# A nanobody against an HTH cro/C1-type domain-containing protein

This site on an HTH cro/C1-type domain-containing protein poses a mixed chemical problem: a binder must cover nonpolar side chains and exposed backbone while accommodating charges of both signs. Structures and effects on binding are all computed here, with nothing measured.

Target: MALKTRMKEYRARYQMSQEDLAGLVGVRRETIGNLEKGRYNPSLKLAMDIARVFETTVEELFWFTEE

Starting nanobody: QVQLVESGGGLVQAGGSLRLSCAASGRTEDIFIVGWFRQAPGKEREIVGAIIWSNGITYYADSVRGRVTISRDYAQNTVYLQMNSLKPEDTAVYYCAARLPSGFGIYEEPGAYDYWGQGTQVTVSS

Modelled complex:
Amino acid sequence: MALKTRMKEYRARYQMSQEDLAGLVGVRRETIGNLEKGRYNPSLKLAMDIARVFETTVEELFWFTEE
Amino acid sequence: QVQLVESGGGLVQAGGSLRLSCAASGRTEDIFIVGWFRQAPGKEREIVGAIIWSNGITYYADSVRGRVTISRDYAQNTVYLQMNSLKPEDTAVYYCAARLPSGFGIYEEPGAYDYWGQGTQVTVSS
């Protein structure tokens, strides 16, 4: 199961850098970068906070696929 | 250290406008986000809106969207909250707060902010 995300798409809509998003949800920029690359599964809290920033749902932002 | 001082509060009639100021001093280069919060009697402190220090991008709570504007004067290290079409339910103590890059939690949570002003009272009469 591989994590997929629309975070890059949503960041572009809001003209938001990785550093901006990291600051809004209180993590390091590298955490956002690795999450966008699907390198780890976010905590529930982090996923919900990101969804709240983008005014959308966790399910719109994240899903898993078969590898 | 960062110090924040709010000003501009007062009594205003419903439908009126008011501009609050938040003057920042100290290590202001460390500020990442400035948030405006408010607390009505008997209620929890809630976000009004926020501005990212470096690029001026702003965020607003649904309850005030379209009626408030947050801006920054980079030369004076001051953040403003312009409030229009004020309603009696906007009556509260208004606080500015600063969040450093190392802060934890989402920008809407008061606990995510490192420095706070003392607050300024806004009272909206009907």

Numbering runs sequentially along each chain. Initially, the nanobody's CDR1 lies against target Gly23 and Leu24, CDR2 reaches Met16, Asp20 and Leu24, and CDR3 spans Gly23 to the helix bearing Asp49, Arg52 and Val53. Each round makes substitutions in the working design, the best nanobody so far.

## CDR3 and CDR1 around target Leu24

Round 1 introduces I106D and Y107D, and predicted binding is weaker. In CDR3, Ile106 rested on target Asp49, Arg52 and Val53, while Tyr107 covered Leu24 and Val53 and formed a backbone-to-backbone hydrogen bond with Leu24. The variant cannot be placed reliably, plausibly because carboxylates suit this nonpolar surface poorly.

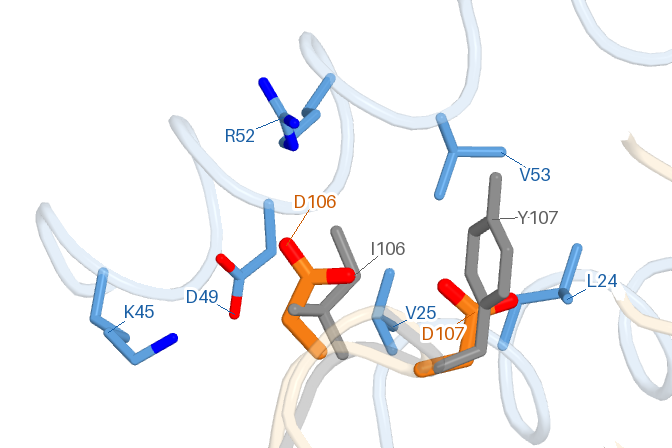
I106D and Y107D overlaid on the earlier pose near target Leu24, Arg52 and Val53, with old side chains gray, new ones orange and target residues blue. These views use one predicted model apiece and draw its polar contacts as dashes; the description keeps to bonds found in a majority of the models.

In round 2, I33G with G105R underperforms in silico, leaving the pose uncertain. Glycine removes the CDR1 side chain that touched target Leu24. Arginine may also crowd the spot where Gly105 skimmed target Leu24, Val25 and Gly26.

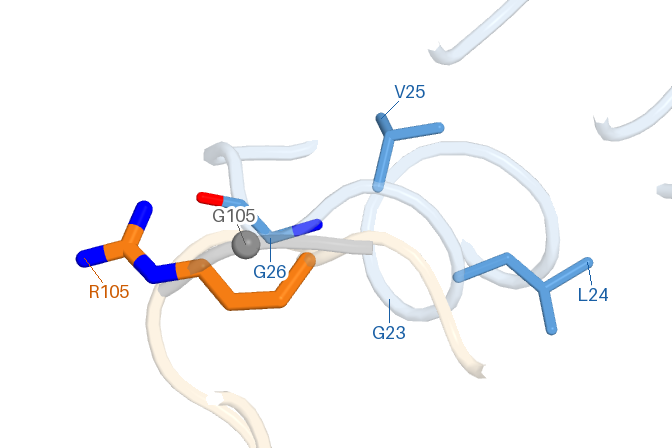
G105R overlaid on the earlier pose beside target Gly23 through Gly26.

Round 3 pairs F104L with G105F and is predicted to impair binding. Phe104 only grazed target Gly26, so it had little contact to lose. No dependable pose emerges; perhaps CDR3 needs glycine's smallness or flexibility at 105.

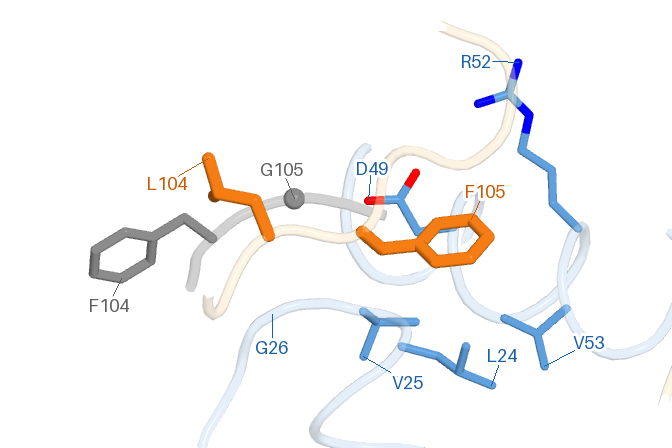
F104L and G105F near target Leu24, Val25 and Gly26.

With F32L and R99K in round 4, predicted affinity is higher. Leu32 in CDR1 lies against target Gly23, as phenylalanine did. Lys99 in CDR3 rests there too, where arginine had hydrogen-bonded to the backbone. Binder Tyr59 gains contact with target Val53, while Ile106 loses target Arg52. The smaller side chains may fit this helix surface better, though neither is tested alone. Both enter the working design.

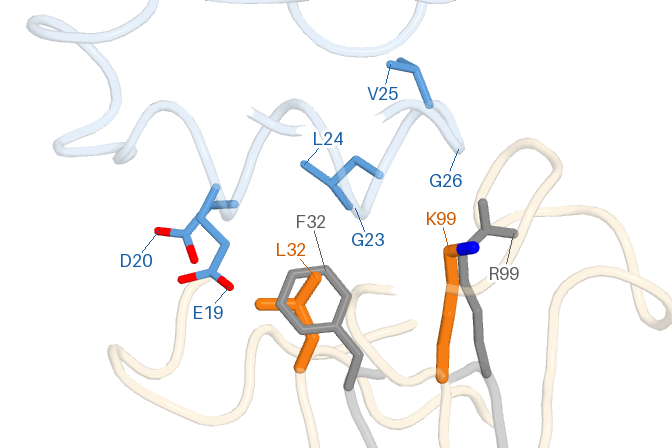
F32L and R99K beside target Asp20, Gly23 and Leu24.

## The CDR3 flanks and neighboring loops

Round 5, F104Y with E108G, is inferior by the score and yields no trustworthy pose. Position 104 had only brushed target Gly26, but Glu108 lay against target Arg52 and formed a salt bridge with it. Glycine offers neither interaction and may loosen the loop.

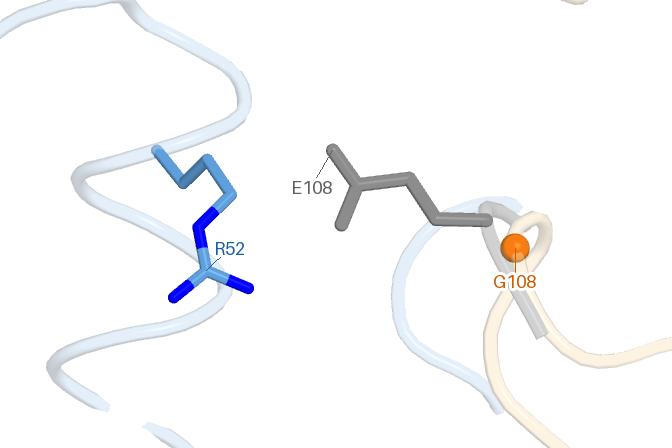
E108G beside target Arg52.

Round 6 brings I33Q and P101H, and predicted binding is much weaker. Polar glutamine replaces the isoleucine on target Leu24, and CDR3 loses a rigid proline that scarcely reached target Glu19. Either could explain the unresolved pose.

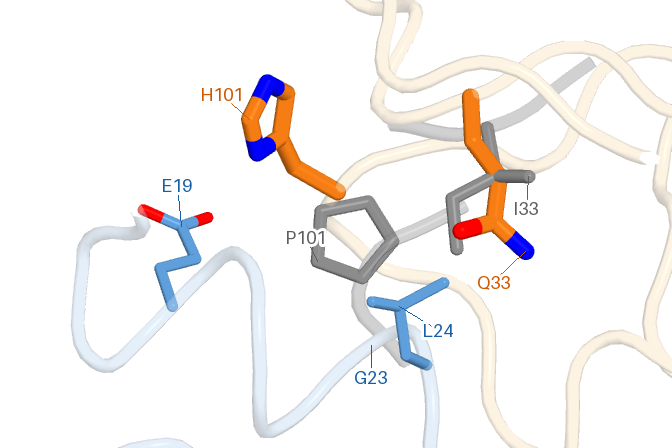
I33Q and P101H near target Glu19, Gly23 and Leu24.

I33T and G103Y, in round 7, lower predicted affinity and leave the placement doubtful. Threonine keeps isoleucine's branching but offers target Leu24 less hydrocarbon. Tyrosine adds bulk where Gly103 just met target Gly26.

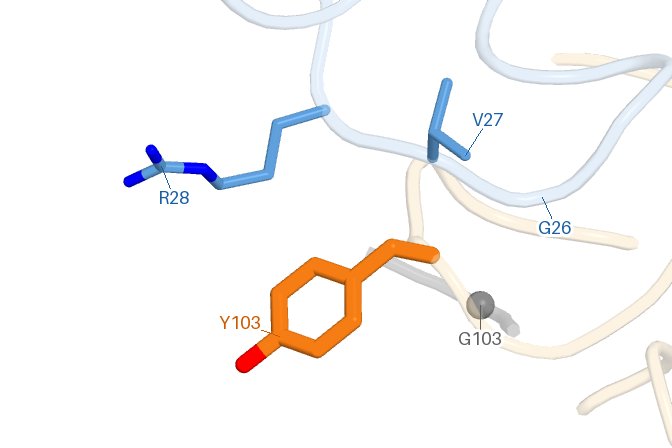
G103Y overlaid on the earlier pose near target Gly26, Val27 and Arg28.

## Position 107 and its surroundings

Round 8 combines I57V and Y107R, which underperform badly in silico. Ile57 in CDR2 had only glancing contact with target Tyr14 and Gln15. With no reliable pose to inspect, the likelier cause is a charge replacing the ring on target Leu24.

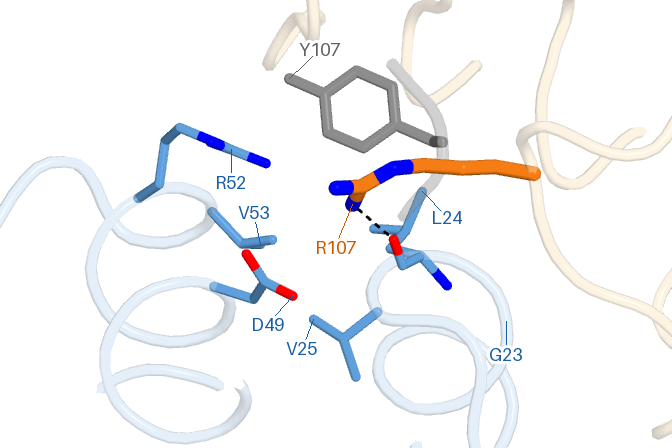
Y107R near target Leu24, Arg52 and Val53.

For F104I and Y107M in round 9, predicted binding is weaker and the pose unsettled. Phe104 was marginal, at target Gly26. Methionine is nonpolar, but its flexible chain may cover target Leu24 less well than a flat ring.

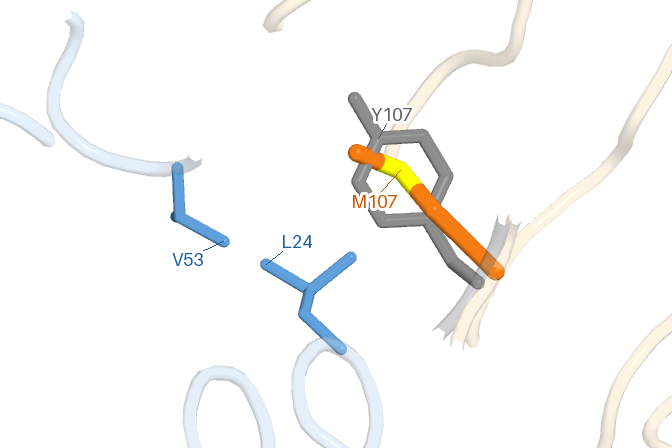
Y107M beside target Leu24 and Val53.

Round 10 makes F104Y, Y107F and E108L, and outperforms the working design in silico. Tyr104 still only skims target Gly26. Phe107 keeps the backbone hydrogen bond and packing with target Leu24 and also reaches Val53, so the hydroxyl appears dispensable. Leu108 lies along target Arg52, whose long side chain offers hydrocarbon surface, and binder Glu109 takes over the salt bridge. Ile106 regains target Arg52, while Tyr59 loses target Leu24 and Val53.

All three substitutions are carried forward. F104Y also appeared in round 5, which hints that glycine at 108 was the difficulty there.

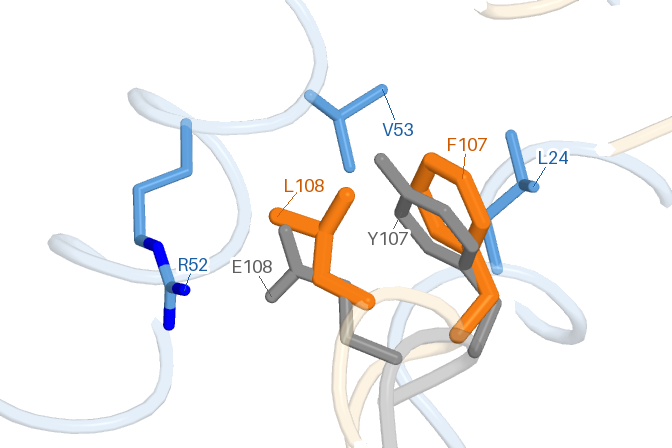
Y107F and E108L against target Leu24, Arg52 and Val53.

In round 11, I57L, F107L and L108P are predicted to impair binding severely. The original residues touched target Met16, Leu24 with Val53, and Arg52, respectively, and no credible pose survives. Losing the ring or constraining the neighboring backbone with proline could disturb CDR3.

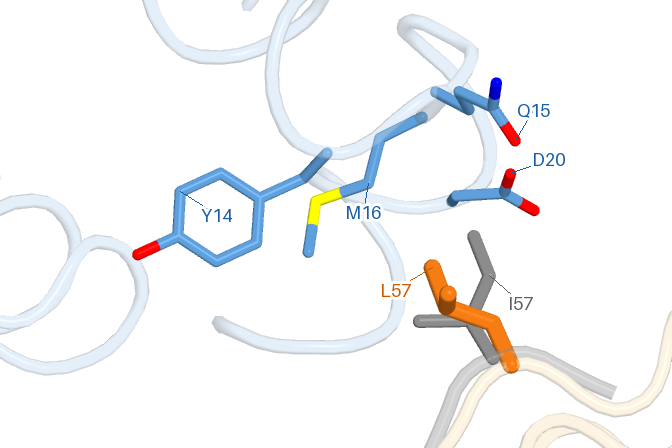
I57L overlaid on the earlier pose near target Tyr14, Gln15 and Met16.

## The approach to target Gly23

Round 12 applies K99R, G103Y and F107D, and predicted affinity is far lower. In the working design, Lys99 now hydrogen-bonds to the backbone of target Gly23, and Gly103 grazes Gly26. The variant's pose is unclear, but arginine made that bond originally, so aspartate replacing the ring on target Leu24 and Val53 is more suspect.

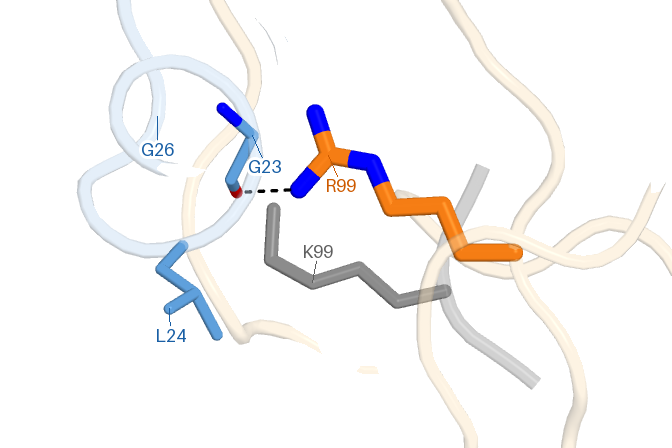
K99R near target Gly23, Leu24 and Gly26.

L32F, K99R and I106D make round 13 markedly inferior by the score, without a convincing pose. The first two undo round 4 at target Gly23. The third removes isoleucine's packing against target Asp49 and Arg52 and may bring repulsion from Asp49.

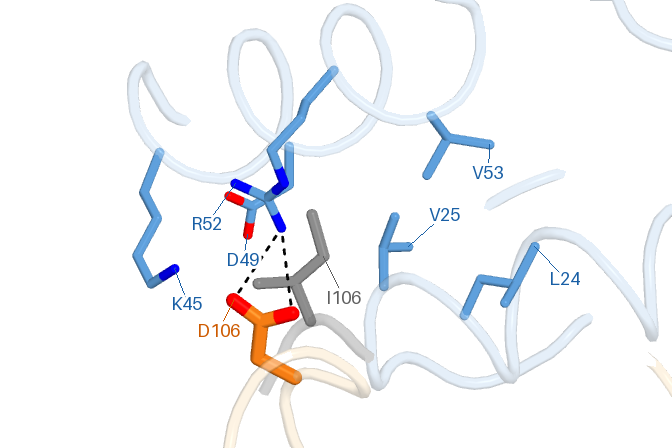
I106D near target Lys45, Asp49, Arg52 and Val53.

With K99P, G105D and L108N in round 14, predicted binding weakens greatly and placement is unreliable. Proline cannot donate lysine's hydrogen bond to target Gly23. Aspartate adds bulk and charge near target Val25, and asparagine offers Arg52 less nonpolar surface. Their effects cannot be separated.

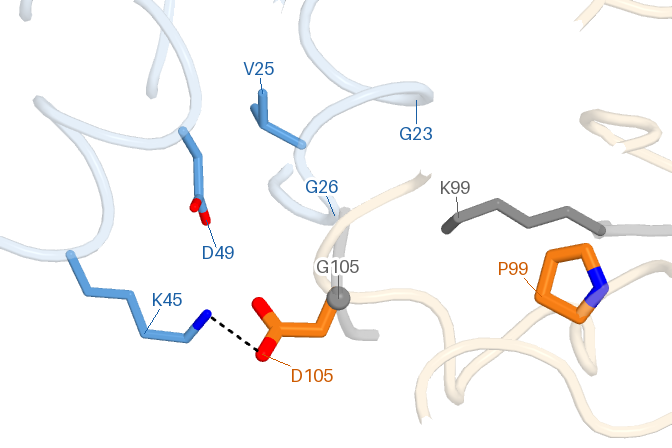
G105D and K99P near target Gly23, Val25 and Gly26.

Round 15, with L32F, G103D and F107D, falls far behind in silico. Phenylalanine returns to the position facing target Gly23, and acids replace the residues beside target Gly26 and over Leu24 and Val53. The pose is indeterminate, but charge at 107 is again a plausible cause.

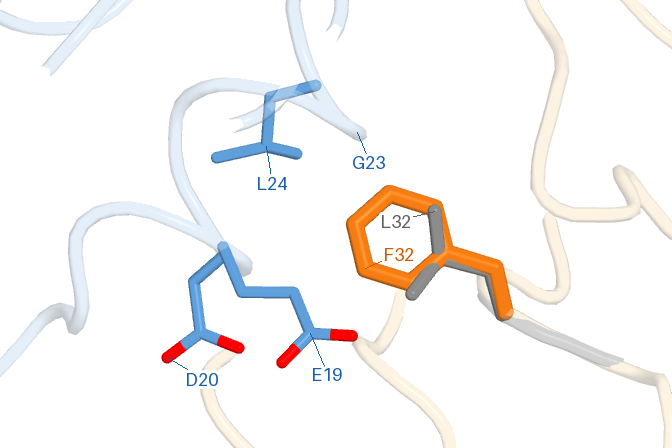
L32F overlaid on the earlier pose near target Asp20, Gly23 and Leu24.

## The CDR2 face

Round 16 introduces W53I and Y59L, and predicted binding is much stronger. Binder position 53 has no persistent target contact before or after. Tyr59 had been just brushing target Glu55, whereas Leu59 nestles against Tyr14, Met16 and Leu24. That nonpolar fit probably explains the gain, although W53I could contribute indirectly. Both are kept.

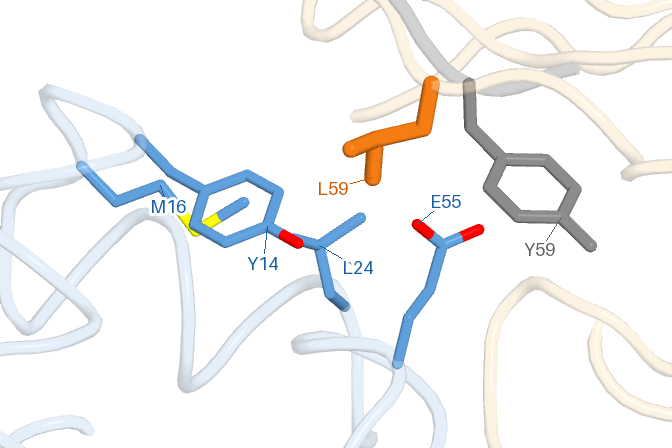
Y59L among target Tyr14, Met16, Leu24 and Glu55.

## What the target asks of a binder

The best design overall carries F32L, W53I, Y59L, R99K, F104Y, Y107F and E108L. It is far superior to the start by the score, and its interface is predicted with confidence.

Final nanobody: QVQLVESGGGLVQAGGSLRLSCAASGRTEDILIVGWFRQAPGKEREIVGAIIISNGITLYADSVRGRVTISRDYAQNTVYLQMNSLKPEDTAVYYCAAKLPSGYGIFLEPGAYDYWGQGTQVTVSS

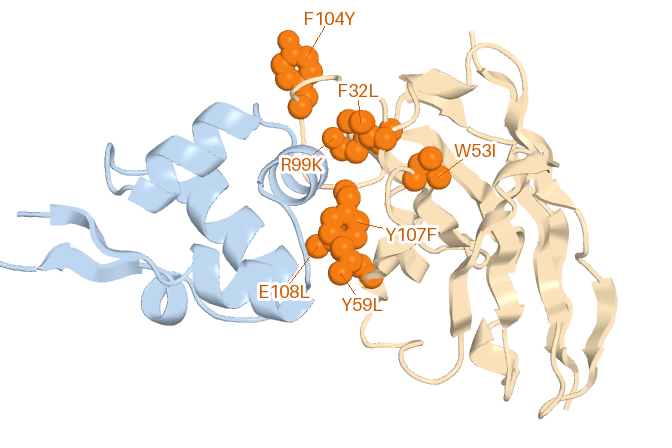
The whole final complex, with the target pale blue, the binder pale orange and side chains differing from the start as orange spheres.

The predictions favor nonpolar cover around target Leu24, supplied by binder Ile33, Ile52, Leu59 and an aromatic ring at 107, whose backbone also bonds to Leu24. Binder Ile57 and Leu59 extend that cover to target Met16, while Ile106 and Leu108 lie along target Arg52.

Polar partners complete the modelled interface. Binder Asn55 hydrogen-bonds to target Asp20 and Lys99 to the Gly23 backbone, while binder Glu109 and Arg65 form salt bridges with target Arg52 and Glu55, respectively. Binder Asp62 remains near the like-charged Glu55, an untested possible liability.

The predictions disfavor charge at binder 106 or 107, losing the ring at 107, small or polar residues at 33, glycine, proline or asparagine at 108, and replacing the glycines at 103 and 105. Because every substitution came with others, these are patterns across variants and do not establish any single residue's effect.